# Exploring a nanobody interface on an integrase DNA-binding domain

The target is an integrase arm-type DNA-binding domain-containing protein from Pasteurellaceae.

Target sequence: MAVTVKPLSVTECNNAKPKEKEYSLSDGLGLFLLVRATGVKIWRFQYYKPFTKKRTLISLGAFPSVSLKEAREIRDLYRSIALYWQKMSIR

Starting nanobody, numbered sequentially along the chain: QVQLVESGGGLVQPGGSLRLSCAASGFTFSRSAMNWYRQVPGQGLEWVTSILPLGPIYYADSVKGRFTVSRDNPKSTVSLQMNSLKPEDTGVYYCMALIASSGVRAHWGQGTQVTVSS

In silico complex, binder last:
Amino acid sequence: MAVTVKPLSVTECNNAKPKEKEYSLSDGLGLFLLVRATGVKIWRFQYYKPFTKKRTLISLGAFPSVSLKEAREIRDLYRSIALYWQKMSIR
Amino acid sequence: QVQLVESGGGLVQPGGSLRLSCAASGFTFSRSAMNWYRQVPGQGLEWVTSILPLGPIYYADSVKGRFTVSRDNPKSTVSLQMNSLKPEDTGVYYCMALIASSGVRAHWGQGTQVTVSS
């Protein structure tokens, strides 16, 4: 069972304030918003590369230039492509 | 209306090259994951390569080093350069788009035939 995380709201993304140390706000399924001490907010997505299962972290761009909806769409594509590889190419 | 149209297939001798193209319309191409699959006689559908938004590219081991995928977002096209072709590369090559909206859906082209034979 994956850890259940309450999804973010746009309001939470907007209202996140910088702290002395950077911190993150999770949206679930490997997507989180990194809030830097400078106040810059960066979408990060963590997934396992297909075939190697190596854990990989990528940056999707800064909020709000990349919206919560857009970040979720990119996450969902990355998650779905691995399933298509598994379903059709597994030997 | 999502449309994917493959072109560039044909007959080529072993060791030869072909370049396939897939023209896309009806969706935001730059936010899609684009894929090539092939149906090889007697082996069913086989994944060949994927190119994701933001640029990650993956290849099946059987084509790595011989095939190169690329995308042209302004022209809404994905291309597959196939070099050092072998008889086992013979098949119908399909372009497939993964598009996220209210969920992730796969959209398939109708395919283009590639035949590698003496």

All structures and outcomes here come from structure prediction, and no binding was measured.

## The edges of the interface

The first trial is I57K + S101T. The binder's I57, in CDR2, has no lasting contact with the target, and S101, in CDR3, only grazes target E73. Computed binding stays about level, so the starting design remains the baseline. K57 also stays clear and T101 still only grazes E73, which probably leaves little for either to change.

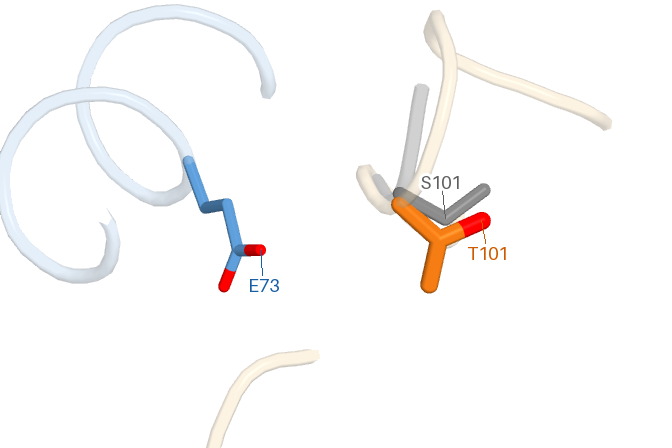
S101T near target E73, with the old side chain gray, the new one orange and target residues blue. Each close-up shows one of several predicted models, with close polar atoms joined by dashes; the text goes by what most predictions agree on, which may be fewer bonds.

Next is Y58D + A100I. In CDR2, Y58 hydrogen-bonds to target Y47 and rests against P50 and W85, while CDR3's A100 touches target E73 and L77. The pair ranks about the same and is not kept. The pose shifts: D58 forms a salt bridge with target K49 and I100 meets L77 and I81, but binder R31 loses its salt bridge to target E70. Gains and losses may cancel.

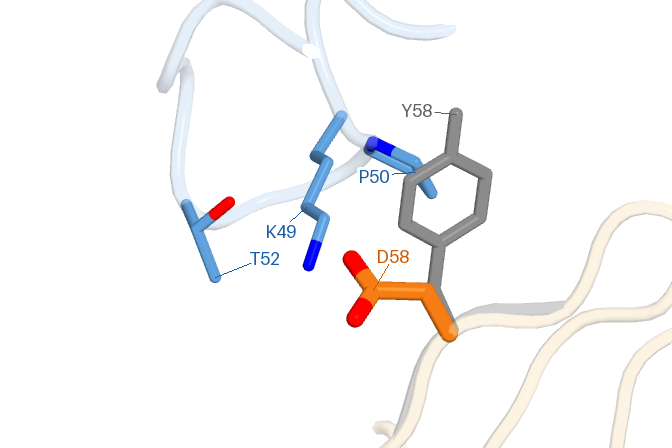
Y58D with target K49, P50 and T52, the old binder laid onto the new pose.

## CDR2 and target Y78

In P56E + S101T, the CDR2 proline lies against target Y78, and S101 skims E73. Computed binding goes up sharply, and this becomes the baseline. E56 keeps the contact with Y78 and adds a hydrogen bond, which a proline side chain cannot make. Binder P53 and L54 settle against Y78 too, and the backbone hydrogen bond to it passes from P53 to L54. T101 remains peripheral, so a better fit around Y78 is a plausible explanation, though neither substitution is tested alone.

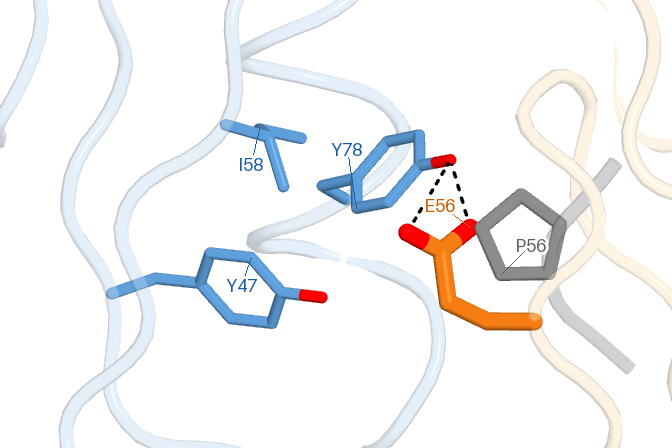
P56E beside target Y47, I58 and Y78.

L52F + Y58F changes two CDR2 residues: L52 sits against target Y78 and I81, and Y58 now against P50, F51 and W85. The result ranks far worse. F52 adds target L77, but F58 leaves P50 and F51 for I81, and binder P53 and L54 lose their packing with Y78. The larger ring at 52 may be prying the loop away.

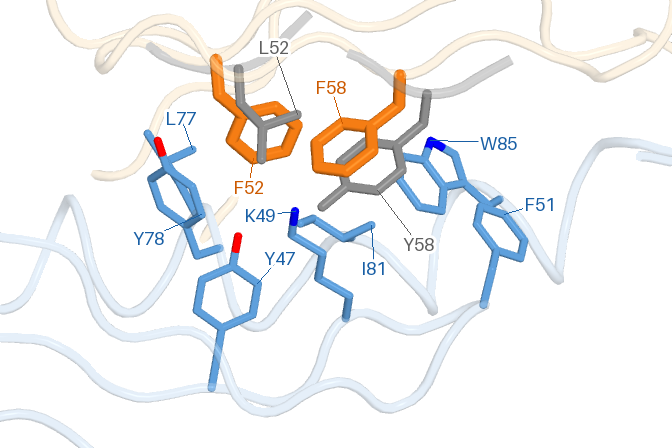
L52F and Y58F among target Y47, K49, F51, L77, Y78, I81 and W85.

S32R + E56R replaces a CDR1 serine that brushes target L77 and the glutamate bonded to Y78. This is predicted to diminish binding greatly. The model cannot place the variant reliably, so there are no contacts to read. Arginine at 56 reverses the charge near target K49, and at 32 it adds considerable bulk; either could be responsible.

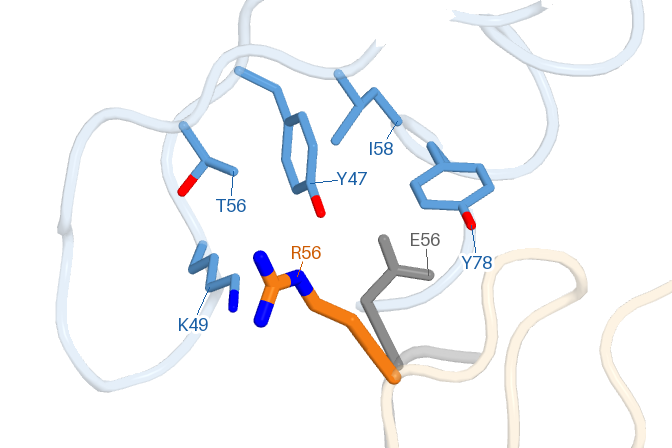
E56R with target Y47, K49, T56, I58 and Y78, the variant laid onto the earlier design's pose.

With L52R + P53G, the residues replaced are the leucine against target Y78 and I81 and the neighboring proline against L77 and Y78. By the score, the variant is far inferior. No dependable binding mode emerges. Putting a charge on a hydrophobic patch while swapping rigid proline for flexible glycine could undo both the packing and the loop's shape.

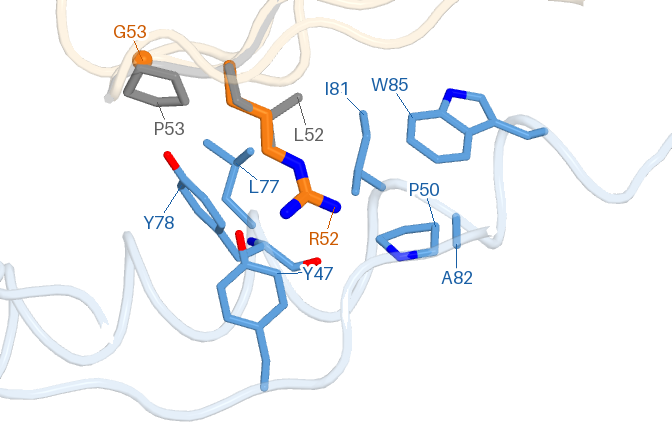
L52R and P53G with target Y47, P50, L77, Y78, I81, A82 and W85, the variant laid onto the earlier design's pose.

N35H + E56Q alters CDR1's N35, in faint contact with target I81, along with E56 at Y78. Computed binding goes down. H35 makes fuller contact with I81 and Q56 retains the hydrogen bond, while binder Y58 loses target F51. The lost negative charge might matter, but the contacts give no clear answer.

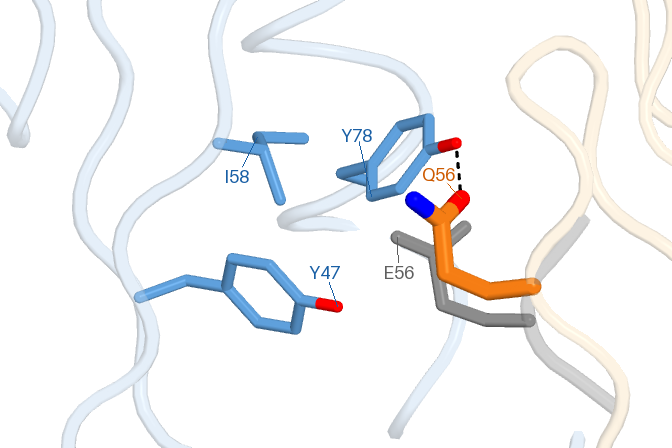
E56Q alongside target Y47, I58 and Y78.

R31K + E56D preserves both charges. R31, in CDR1, lies along target E70 and forms a salt bridge with it; E56 bonds to Y78. The pair is expected to hurt binding. K31 keeps the bridge but not the packing, D56 still bonds to Y78, and binder Y58 again slips off target F51. Charge alone seems insufficient, and side-chain reach may count too.

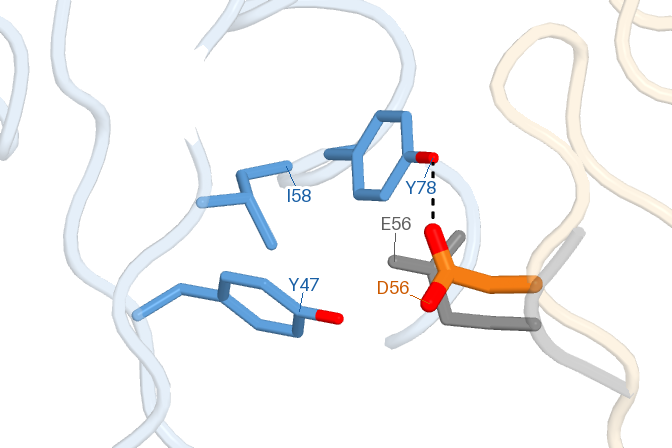
E56D next to target Y47, I58 and Y78.

## The target helix and the loops around it

L98N + A100S falls in CDR3, where L98 contacts target I81 and Y84, and A100 contacts E73 and L77. It is predicted to boost binding and becomes the baseline. N98 holds the same partners as leucine, the S100 hydroxyl bonds to the backbone of E73, and binder V104 gains a backbone hydrogen bond to target Y84. These polar links may seat the loop more firmly on the helix, with the credit belonging to the pair.

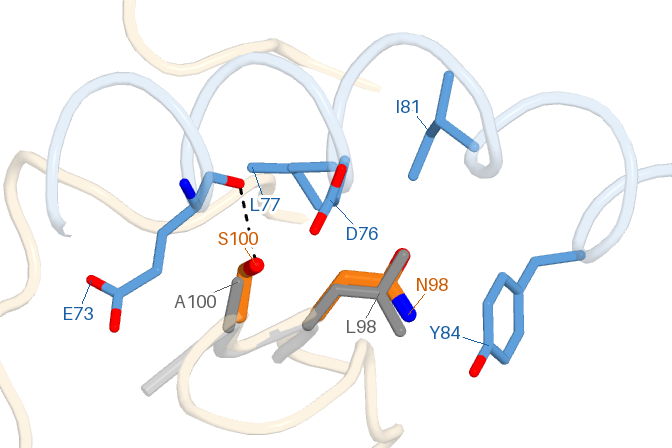
L98N and A100S facing target E73, D76, L77, I81 and Y84.

L52P + R105Y takes the leucine against target Y78 and I81 and a CDR3 arginine that just reaches Y84. Computed binding drops steeply. The position of the binder becomes uncertain. Proline restricts the backbone and offers less hydrophobic reach, so it could disturb CDR2, though the tyrosine may contribute.

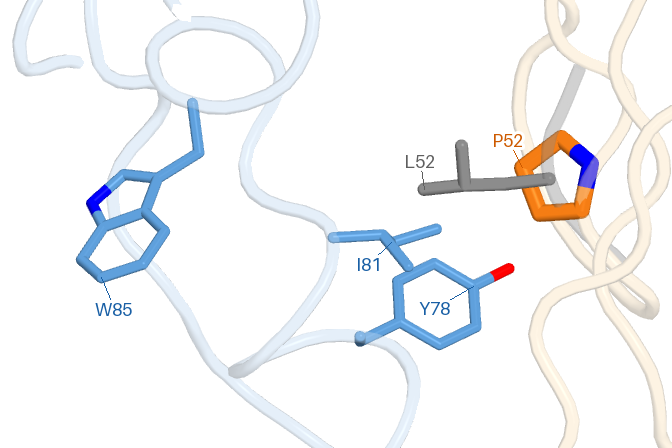
L52P near target Y78, I81 and W85.

In R31F + L54I, R31 is the salt-bridge partner of target E70. CDR2's L54 nestles against target I58 and Y78, its backbone bonded to the latter. The variant ranks worse. F31 touches E70 and I74 but cannot pair charges, whereas I54 keeps leucine's contacts and adds L60. The missing salt bridge is a plausible cost that extra hydrophobic contact does not repay.

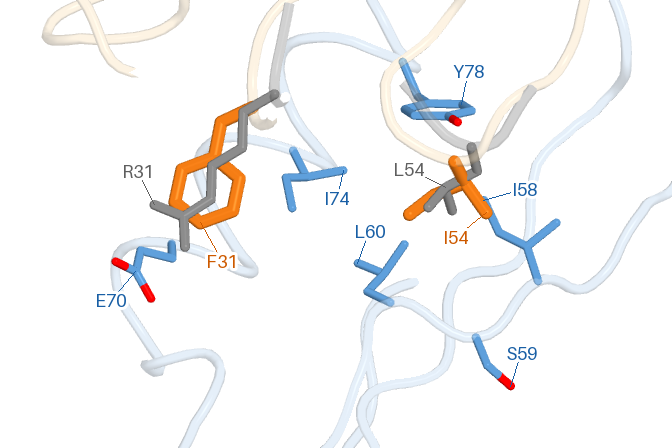
R31F and L54I with target I58, S59, L60, E70, I74 and Y78.

L54W + N98Q enlarges the leucine at target I58 and Y78 and the asparagine at I81 and Y84. This is expected to hurt binding badly. W54 reaches target I74 but loses the backbone bond to Y78, and Q98 loses Y84. Binder E56 gives up its own bond to Y78 for target Y47 and K49. The extra bulk seems to dislodge the arrangement around Y78.

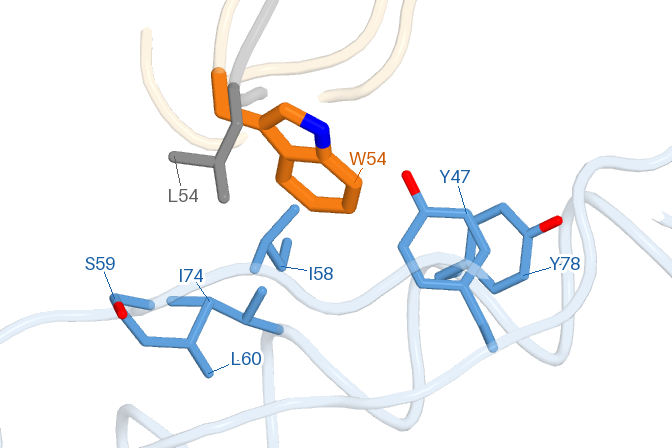
L54W among target Y47, I58, S59, L60, I74 and Y78.

S32N + T101I changes two fringe residues, S32 grazing target L77 and T101 grazing E73. The design ranks far worse. It yields no trustworthy complex, and such light contacts do not explain why. Position 32 may have little spare room, which would also fit the earlier arginine result.

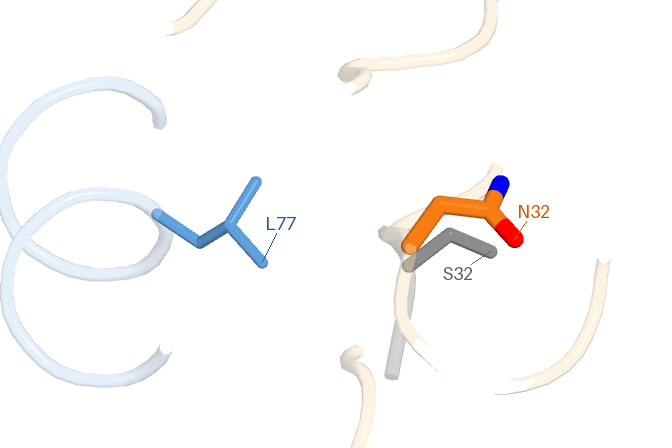
S32N beside target L77.

R31N + S100K replaces the arginine paired with target E70 and the serine bonded to E73's backbone. The prediction is for greatly diminished binding. N31 merely brushes target L77 and K100 merely brushes D76. Both polar links are gone, which likely explains the drop; the lysine forms no salt bridge despite its acidic surroundings.

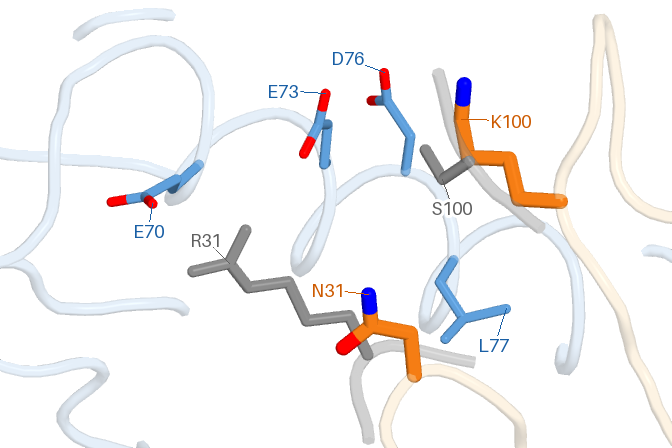
R31N and S100K with target E70, E73, D76 and L77.

## The region around target I58 and Y78

E56D + S100A shortens the glutamate bonded to target Y78 and strips the hydroxyl bonded to E73's backbone. It is inferior to the baseline by the score. D56 keeps Y78 and adds a salt bridge to target K49, but A100 cannot make serine's hydrogen bond, and binder L54 loses target I58. Those losses appear to outweigh the new bridge.

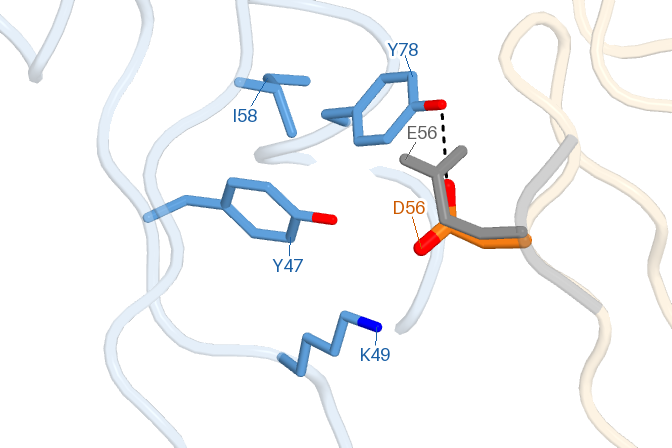
E56D with target Y47, K49, I58 and Y78.

L54H + Y58M acts on binder L54, against target I58 and Y78, and binder Y58, against target P50, F51 and W85. Computed binding goes far down. The model finds no convincing placement. A polar ring may suit the hydrophobic site at 54 poorly, and methionine lacks tyrosine's flat face, but their effects cannot be separated.

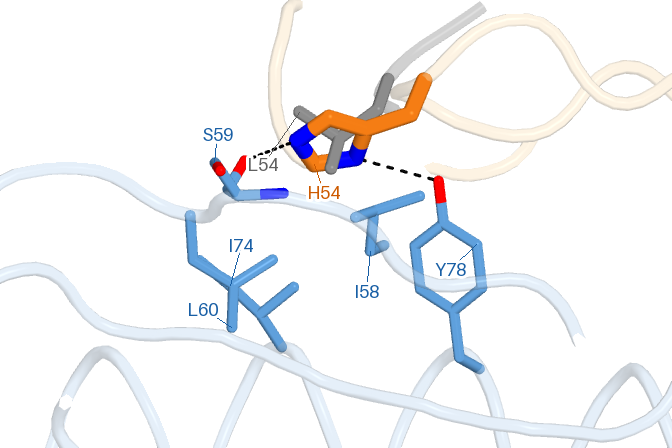
L54H near target I58, S59, L60, I74 and Y78.

L54Y + R105Y exchanges that same leucine and the arginine at the edge of target Y84. The pair ranks worse. Y54 keeps leucine's contacts, adds target L60 and I74, and hydrogen-bonds to L60's backbone, while Y105 makes no consistent contact. The added contacts do not account for the decline.

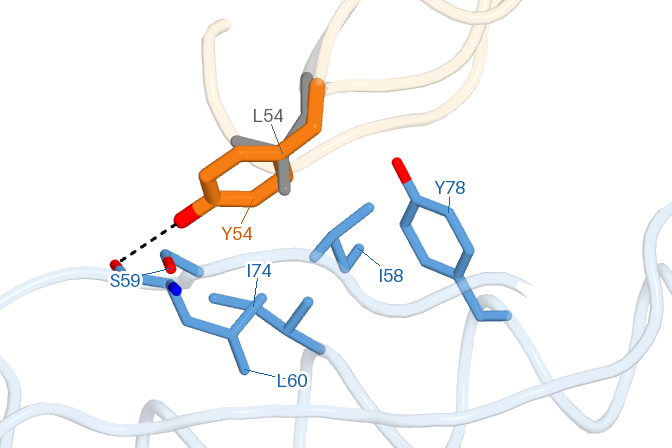
L54Y among target I58, S59, L60, I74 and Y78.

## The complex as a whole

The best design carries P56E + S101T and L98N + A100S. It ranks far better than the start, and its predicted interface is moderately confident.

Final sequence: QVQLVESGGGLVQPGGSLRLSCAASGFTFSRSAMNWYRQVPGQGLEWVTSILPLGEIYYADSVKGRFTVSRDNPKSTVSLQMNSLKPEDTGVYYCMANISTSGVRAHWGQGTQVTVSS

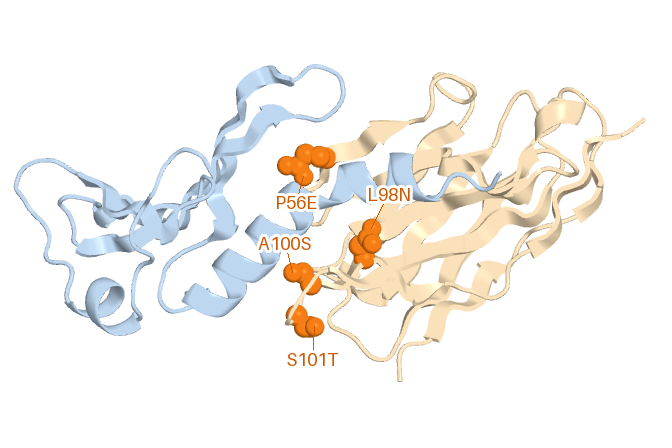
The final complex, with the target pale blue, the binder pale orange and side chains that differ from the start as orange spheres.

## What this target wants from a binder

The predictions favor close coverage of the target's helical face from E70 to M88, with CDR2 fitted around Y78. That means leucine at binder positions 52 and 54, proline at 53, and glutamate at 56 to hydrogen-bond to Y78. Binder Y58 covers target P50, F51 and W85, and binder S50 bonds to W85.

At the acidic end of the helix, they favor arginine at binder position 31 for target E70 and serine at 100 for the backbone of E73. Farther along, binder N98 meets target I81 and Y84, and binder V104 lies across D76, L77 and Y84. The framework residues Y37, L45, W47 and W108, never varied here, supply largely hydrophobic contact around target F51, W85, M88 and I90.

Since substitutions come in pairs, the cautions are provisional. The predictions disfavor rings or a charge at binder position 52, bulky or polar replacements at 54, larger residues at 32, a positive charge at 56 or 100, and giving up the arginine at 31. Even the close relatives of E56, glutamine and aspartate, appear only in designs that rank worse. Added contacts alone are a poor guide: the favored design keeps its packing around target Y78 and supports it with well-placed hydrogen bonds.